Designing a nanobody against a Pleistophoridae tRNA-intron lyase

A tyrosine stands in a loop just past a helix of our target, the tRNA-intron lyase from Pleistophoridae. That loop, the helix and nearby strands form the site a 117-residue nanobody is modelled against. Every structure and outcome here is a computational prediction, with no assay behind it.

Target sequence: MNHQKKLIRIKSYLTAAGYEISDGIKYGTDLLIYTHDKNKVHAKYACLAYDKQSYLSVVAVQRVVNGAGKILIFGDVKDDEVVFWRVERLSKRNEGDRMSGDNGG

Starting nanobody: QVQLQESGGGLVQAGGSLRLSCKASGIRLRYREMTWYRQAPGKERELVALISPLGLTETVDSVKGRFTISRDNVQNTVYLEMNNLKPEDTAVYYCNAGRPNSSGEYWGQGTQVTVSS

Predicted complex (target, then binder):
């Protein structure tokens, strides 16, 4: 599934679940996700639709996102279901960590 | 009519395990922020664990590593797996179904968990 089709599916899921969303371009992500009224609070999550992003690009985005007090997550579509996971703390020492969309934990 | 039914509470010895269930009717739990709370006698109700519609979980530090929240969308049920139970875990446990950015939460009636030393 291409990135734009994934993003459509992710947006549809988020709105059905009652989240407010806006674009995340300011943070290098696809979406911002609000857990309360977006006119009253800052977004809690910044979301990338998973597209096999490189380790270094994820580290760069994570720094911007975490610096703004937000949590970076991936969204994907697996077996026709929308799924999400947190990007764990990344460091250069752990370059093999957290780069795949298949992280179960 | 929306109903949340907790079950699985009871008396257990310290170090033991219990699994609480919260089965819903009248709503789909898939799109809900599901939270387990507990209230011990004379204390305020406190958050124990939650699972969001994103499938992301949070647990309070006092139970981290011992309690696990999960959701089964097919059975429309949320679980709290409680391991290595301590007397301090003794409380009535409540299931709560909420939504991000909106009002209209639902509560179960609670299930008693008693951990003896």
């Amino acid at each position: 599934m291409n990135h734009q089709k994934k993003l459509i599916r992710i947006k549809s899921y988020l709105t059905a679940a009652g989240y407010e969303i806006s674009d995340g371009i300011k943070y290098g992500t696809d979406l911002l996700i609000y857990t309360h009224d977006k006119n009253k609070v800052h977004a809690k999550y910044a979301c990338l639709a998973y597209d096999k992003q490189s380790y270094l690009s994820v580290v760069a985005v994570q720094r911007v996102v975490n610096g703004a007090g937000k949590i970076l997550i991936f969204g994907d579509v697996k077996d026709d279901e929308v799924v999400f996971w947190r990007v764990e703390r990344l460091s250069k020492r752990n370059e093999g960590d957290r780069m795949s969309g298949d992280n179960g934990g | 009519q929306v109903q949340l039914q907790e079950s699985g509470g009871g008396l257990v010895q310290a170090g033991g395990s219990l699994r609480l269930s919260c089965k819903a009717s009248g709503i789909r739990l898939r799109y809900r922020e599901m939270t387990w709370y507990r209230q011990a006698p004379g204390k305020e109700r406190e958050l124990v664990a939650l699972i969001s519609p994103l499938g992301l979980t949070e647990t309070v530090d006092s139970v981290k590593g011992r309690f696990t929240i999960s959701r089964d969308n097919v059975q429309n049920t949320v679980y709290l797996e409680m391991n290595n139970l301590k007397p301090e875990d003794t409380a009535v446990y409540y299931c709560n179904a909420g939504r991000p950015n909106s009002s209209g939460e639902y509560w179960g009636q609670g299930t008693q968990v008693t951990v003896s030393s």

Residues are numbered sequentially along each chain, without an antibody numbering scheme. Each step edits the best nanobody so far, called the parent, and is compared with it.

Step 1. Problem: Binder P53, in CDR2, rests against target A17 and Y19, and its backbone hydrogen-bonds to target Y13. Is binding predicted to improve with P53V? Solution: No, it is far worse, and the parent stays. The model finds no reliable way to dock the variant. Valine is also small and nonpolar, so proline's rigid ring may be what shapes this loop to fit.

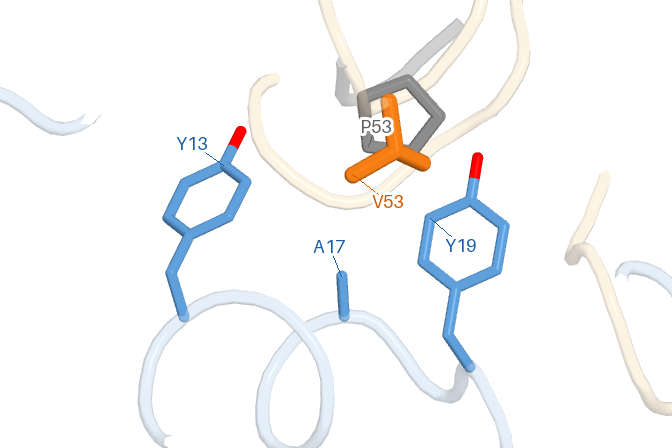
P53V beside target Y13, A17 and Y19, with the old side chain gray, the new one orange and target residues blue. Only one of the repeated predictions is pictured each time, with dashes for its possible hydrogen bonds; only those that persist from model to model count as bonds in the text.

Step 2. Problem: In CDR3, R99 hydrogen-bonds to the backbone of target A16, while N101 bonds to the target backbone from Y34 to D37 and packs against T35 and H36. Is R99F with N101S a predicted upgrade or downgrade? Solution: A downgrade, so both are dropped. F99 makes no lasting contact, and S101 only leans on target H36. The lost hydrogen bonds probably matter, though the blame cannot be divided.

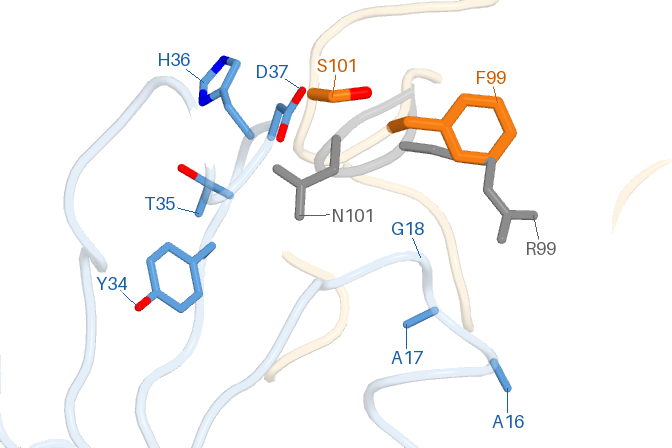
R99F and N101S near target A16 and Y34 to D37.

Step 3. Problem: N101L alone replaces the amide that bonds to the target backbone around H36. Does predicted binding get better or worse? Solution: Worse, most likely, and N101 stays. Leucine touches target T35, and binder R30 gains a backbone hydrogen bond to target Y13. Leucine is close to asparagine in size, which points to the missing polar groups as the cause.

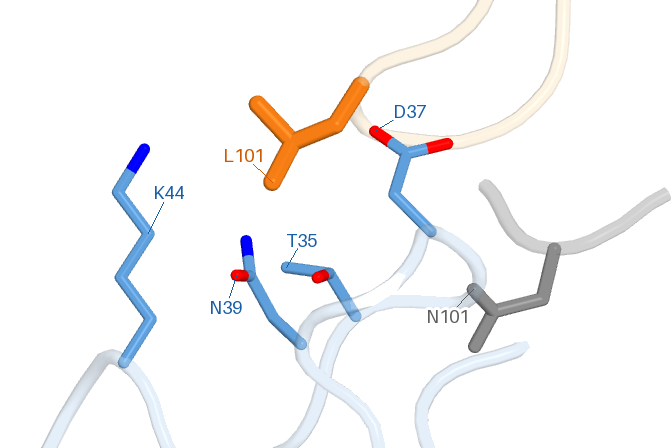
N101L near target T35, D37, N39 and K44, with the old binder laid onto the new pose.

Step 4. Problem: Binder Y31, in CDR1, covers target Y13, A16 and A17. In CDR2, L54 sits among target Y19, Y45 and F84, and T57 grazes target R86. Do Y31T, L54Q and T57S make a predicted gain, a loss or neither? Solution: A large loss, and none is kept. No convincing pose emerges. Shrinking position 31 and putting a polar group among aromatic rings could each hurt.

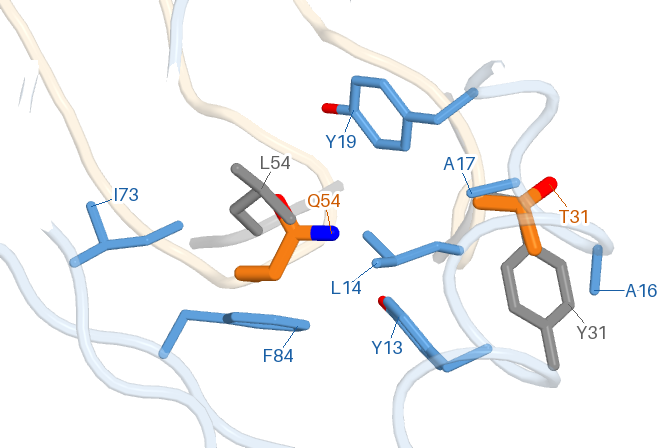
Y31T and L54Q near target Y13, A17, Y19 and F84, laid onto the parent's pose.

Step 5. Problem: Binder G104, in CDR3, has no steady contact with the target. Is binding predicted to improve with G104E? Solution: Yes, and this becomes the parent. The glutamate makes no steady contact either, and N101 stops packing against target T35. The contacts do not explain the gain, though replacing glycine might stiffen the loop.

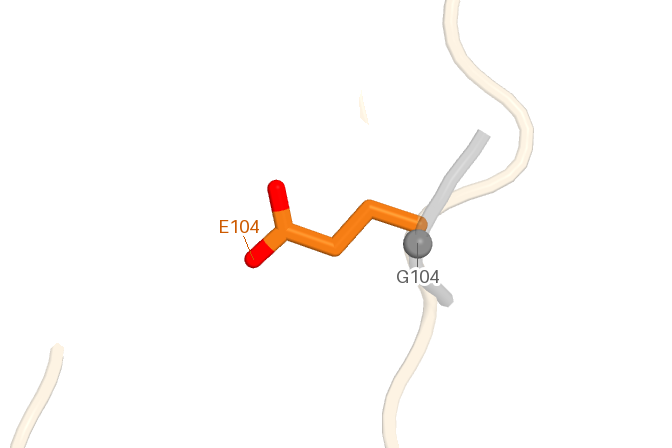
G104E in the binder, with no target residue close enough to be drawn.

Step 6. Problem: Binder R30 packs against target Y13 and forms a salt bridge with target E81. L56 lies on target Y45, W85 and R86, and P100 on target Y19. Are R30G, L56Y and P100W together a predicted upgrade or downgrade? Solution: A steep downgrade, so the parent stands. The variant cannot be placed with confidence. Tryptophan may crowd Y19, but the other edits are suspects too.

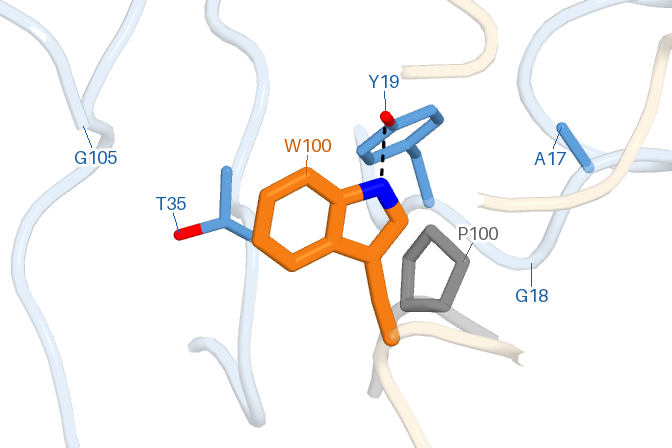
P100W near target A17, G18, Y19 and T35.

Step 7. Problem: Y31F removes the hydroxyl from the ring lying on target Y13, A16 and A17. Does predicted binding get better or worse? Solution: Most likely neither, and Y31 stays. Phenylalanine covers the same patch, suggesting that the hydroxyl adds little. Elsewhere, L56 reaches target I73, while R30 lets go of target Y13 and E81.

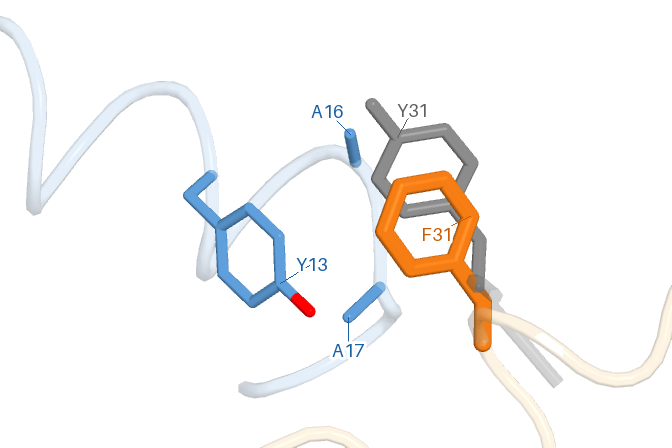
Y31F against target Y13, A16 and A17.

Step 8. Problem: In the current parent, N101 bonds to the backbone of target G18, Y34, H36 and D37 and packs against H36. Is N101L a predicted gain, a loss or neutral here? Solution: A loss, so it is discarded. Leucine touches target Y19, E20, T35 and H36, but wider packing apparently cannot replace hydrogen bonds to exposed backbone.

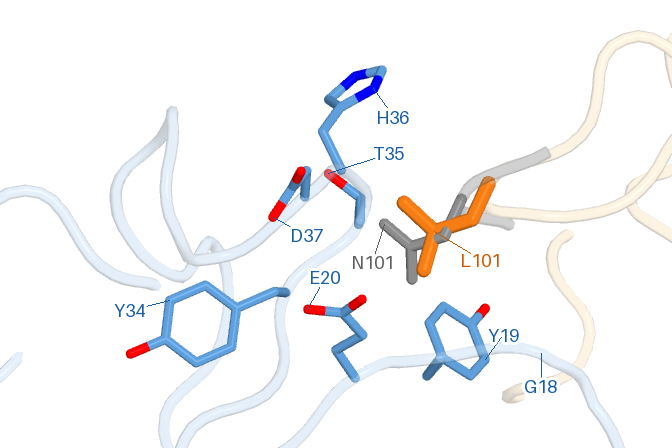
N101L among target G18 to E20 and Y34 to D37.

Step 9. Problem: Y31M puts a flexible chain in place of the ring on target Y13, A16 and A17. Is binding predicted to improve? Solution: No, it is about the same, and the parent is unchanged. Methionine keeps those contacts, although R30 slips off target Y13. This face of the helix seems content with a sizeable nonpolar partner, aromatic or otherwise.

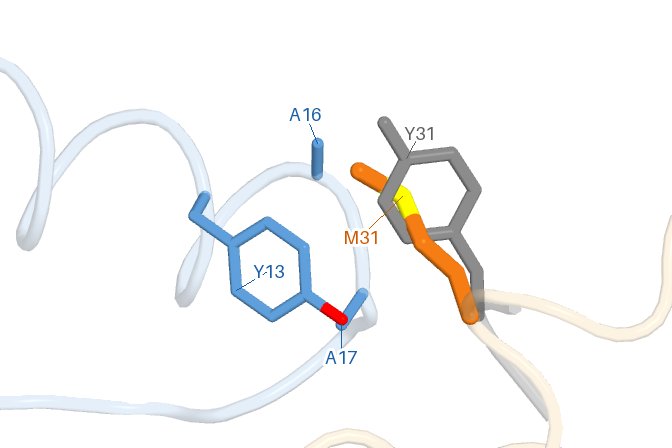
Y31M against target Y13, A16 and A17.

Step 10. Problem: Binder R28, in CDR1, has no lasting target contact, while L56 lies on target Y45, W85 and R86. Is R28L with L56F a predicted upgrade or downgrade? Solution: An upgrade, and both carry forward. F56 keeps leucine's partners and adds target I73 and F84, while L28 stays clear and R30 loses its packing on target Y13. Fuller coverage of the hydrophobic strands is a plausible reason, though neither edit is tested alone.

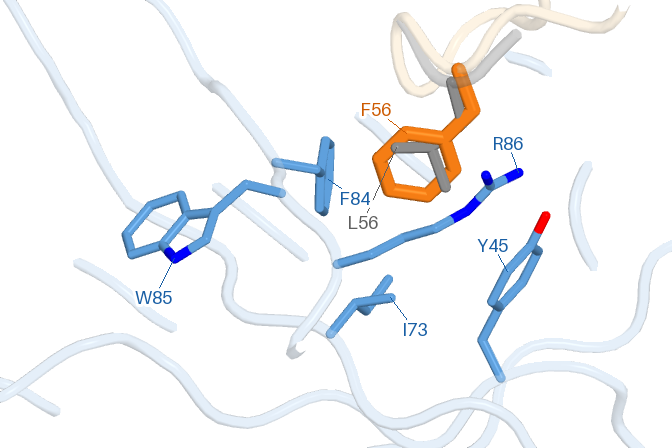
L56F among target Y45, I73, F84, W85 and R86.

Step 11. Problem: Binder E58 initially pairs with target K44 but by now has no steady partner. P100 rests on target Y19, and N101 bonds to the backbone of target G18, H36 and D37. Does predicted binding get better or worse with E58F, P100V and N101D? Solution: Much worse, most likely, and all are dropped. The nanobody shifts: F58 meets target I8, V100 meets target M1 and V77, D101 holds nothing, and F56 leaves target R86. Aspartate cannot donate hydrogen bonds as asparagine does, which may contribute.

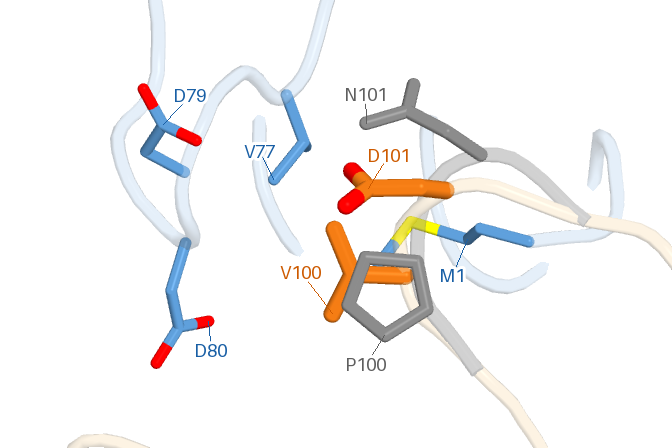
P100V and N101D near target M1, V77, D79 and D80, with the old binder laid onto the new pose.

Step 12. Problem: Binder Y31 and P53 both touch target Y13 and A17, with Y31 also on target A16 and P53 on target Y19. Do Y31P and P53E make a predicted gain, a loss or neither? Solution: A heavy loss, and the parent stays. No dependable pose is found. Proline may distort CDR1, and glutamate brings charge to a largely nonpolar patch.

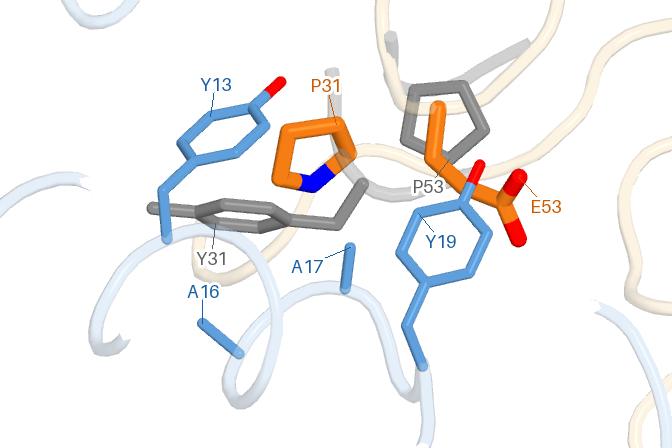
Y31P and P53E near target Y13, A16, A17 and Y19, laid onto the parent's pose.

Step 13. Problem: Binder R99 hydrogen-bonds to the backbone of target A16, at the end of the helix. Is binding predicted to improve with R99L? Solution: No, it is worse, so R99 remains. Leucine merely brushes target A17. Helix ends expose backbone carbonyls, which probably favor a long, positively charged donor here.

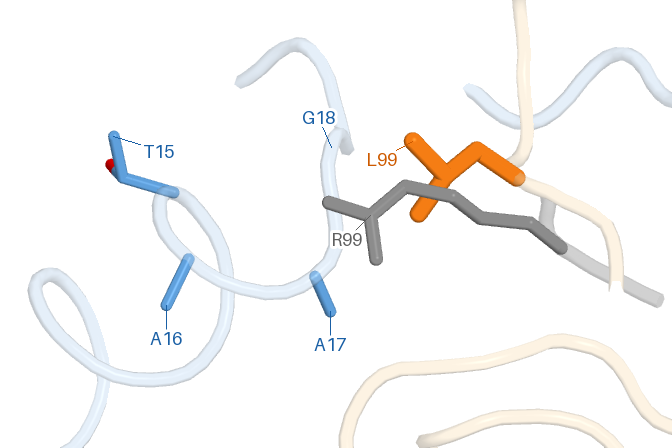
R99L beside target T15, A16, A17 and G18.

Step 14. Problem: P53D and R99L replace the proline on target Y13, A17 and Y19 and the arginine bonded to target A16. Is the pair a predicted upgrade or downgrade? Solution: A severe downgrade, and it is set aside. The model cannot settle on a pose. R99L alone is less damaging, so losing the proline likely adds to the harm.

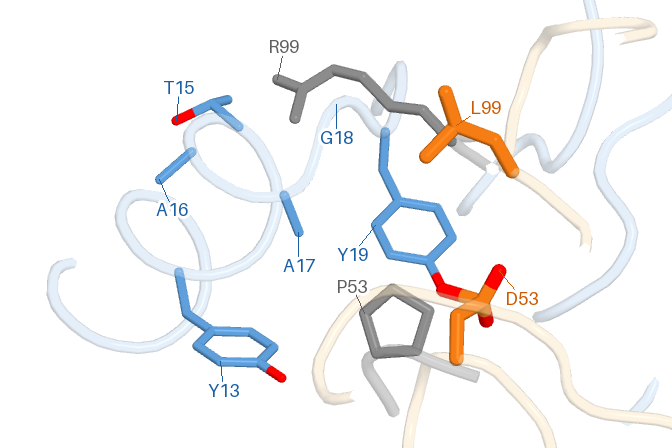
P53D and R99L near target Y13, A16, A17 and Y19.

Step 15. Problem: Binder L54 and F56 cover target Y19, Y45, I73 and F84 to R86, while N101 bonds to the backbone of target G18, H36 and D37. Does predicted binding get better or worse with L54I, F56L and N101G? Solution: Far worse, most likely, and the parent holds. I54 keeps its partners, but L56 touches only target Y45, and G101 has just a backbone bond to target T35. R30 regains target Y13, yet the thinner contacts at 56 and 101 probably outweigh that.

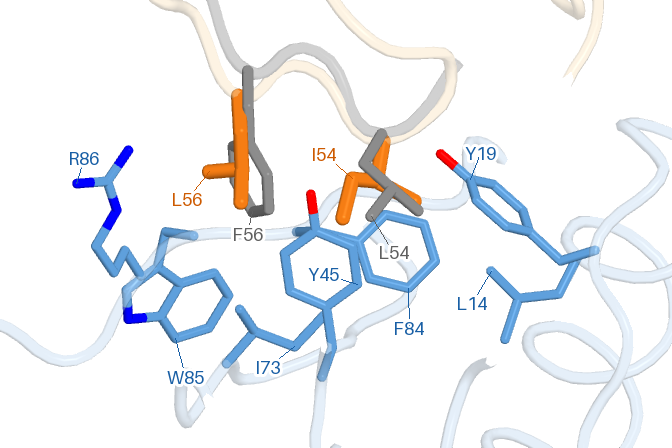
L54I and F56L among target Y19, Y45, I73, F84 and W85.

Step 16. Problem: L54 nestles among target Y19, Y45 and F84, T57 skims target R86, and E58 has no regular partner. Do L54W, T57E and E58Y make a predicted gain, a loss or neither? Solution: A large loss, so none survives. Docking gives no trustworthy pose. Tryptophan may be too big for this pocket, though its effect is not isolated.

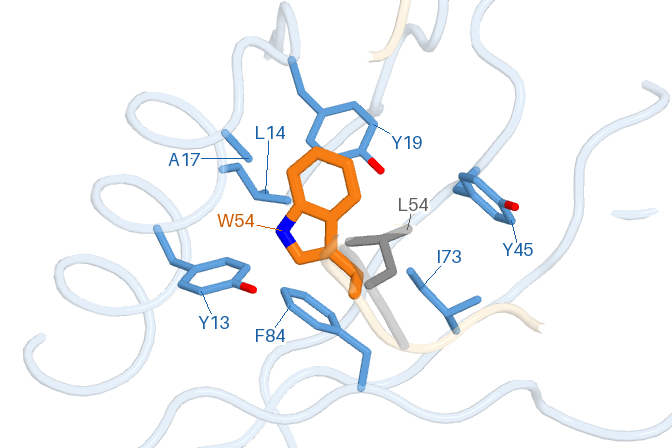
L54W among target L14, Y19, Y45, I73 and F84, laid onto the parent's pose.

Step 17. Problem: Binder R32 and E33, in CDR1, and G98, in CDR3, all lack steady target contacts. Is binding predicted to improve with R32F, E33N and G98R? Solution: Yes, and all three join the parent. Only N33 reaches the target, grazing Y19. R30 returns to target Y13 and R99 adds packing on target A17, while N101 loses its bond to target D37. The benefit may come indirectly, through loop shape.

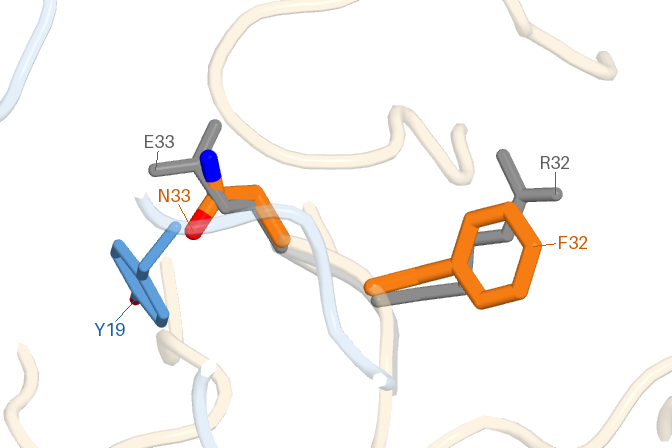
R32F and E33N near target Y19.

Step 18. Problem: Binder S52 lightly touches target Y19, and binder R98 and E105 have no steady partners. Are S52N, R98Q and E105Q a predicted upgrade or downgrade? Solution: Neither; it is a sideways move and is not kept. N52 skims target Y19 and Y45, and the glutamines stay clear. E58 regains its salt bridge with target K44, perhaps offsetting the contacts R99 loses with target A17 and N101 with target Y34.

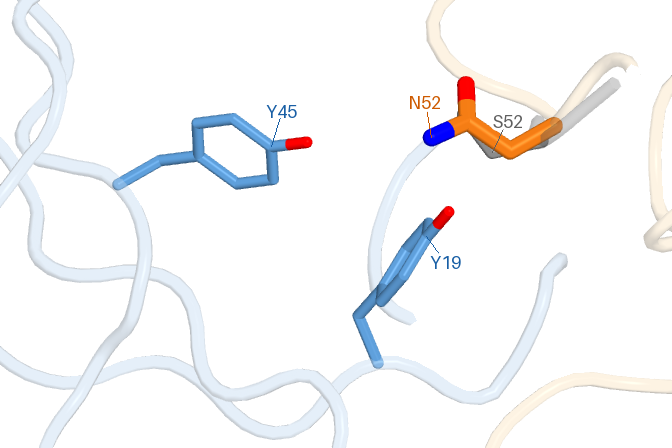
S52N beside target Y19 and Y45.

Step 19. Problem: L54 packs against target Y19, Y45 and F84, R99 holds target A16 and A17, and N101 bonds to the backbone of target G18, Y34 and H36. Does predicted binding get better or worse with L54F, R99K and N101Q? Solution: Worse, most likely, and the parent stays. F54 adds target L14, I33 and I73, K99 keeps arginine's contacts, and Q101 bonds to the backbone of target E20, Y34 and H36. These contacts do not explain the decline, although larger side chains at 54 and 101 could strain the fit.

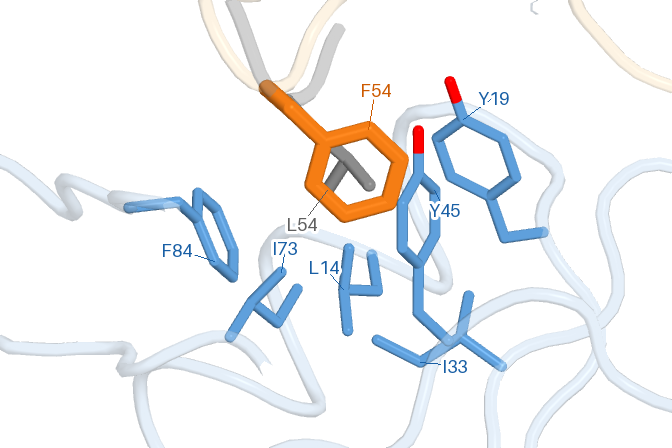
L54F among target L14, Y19, I33, Y45, I73 and F84.

The best design comes from step 17 and carries R28L, R32F, E33N, L56F, G98R and G104E. It is predicted to bind far better than the starting nanobody, with a confidently modelled interface that also includes a hydrogen bond from framework N73 to target E81.

Final nanobody: QVQLQESGGGLVQAGGSLRLSCKASGILLRYFNMTWYRQAPGKERELVALISPLGFTETVDSVKGRFTISRDNVQNTVYLEMNNLKPEDTAVYYCNARRPNSSEEYWGQGTQVTVSS

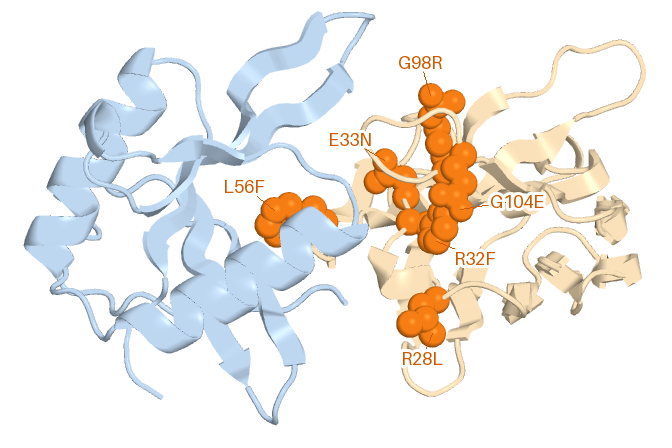
The final complex, with the target pale blue, the binder pale orange and side chains that differ from the start as orange spheres.

So what does this target want? The predictions favor nonpolar cover around target Y19 and the neighboring strands: proline at binder 53, leucine at 54 and phenylalanine at 56, with P100 also resting on Y19. On the target helix, where binder R30 meets Y13, position 31 does about equally well with tyrosine, phenylalanine or methionine. Exposed target backbone favors hydrogen-bonding partners, with R99 at target A16 and N101 at target G18, Y34 and H36.

The predictions argue against replacing P53 or N101, since every variant that does so fares worse, and against a nonpolar residue at 99. Bulky rings at 54 or 100 also look risky, though they appear only alongside other edits. Extra contacts do not guarantee better predicted binding, and loop positions that hardly touch the target are still worth exploring.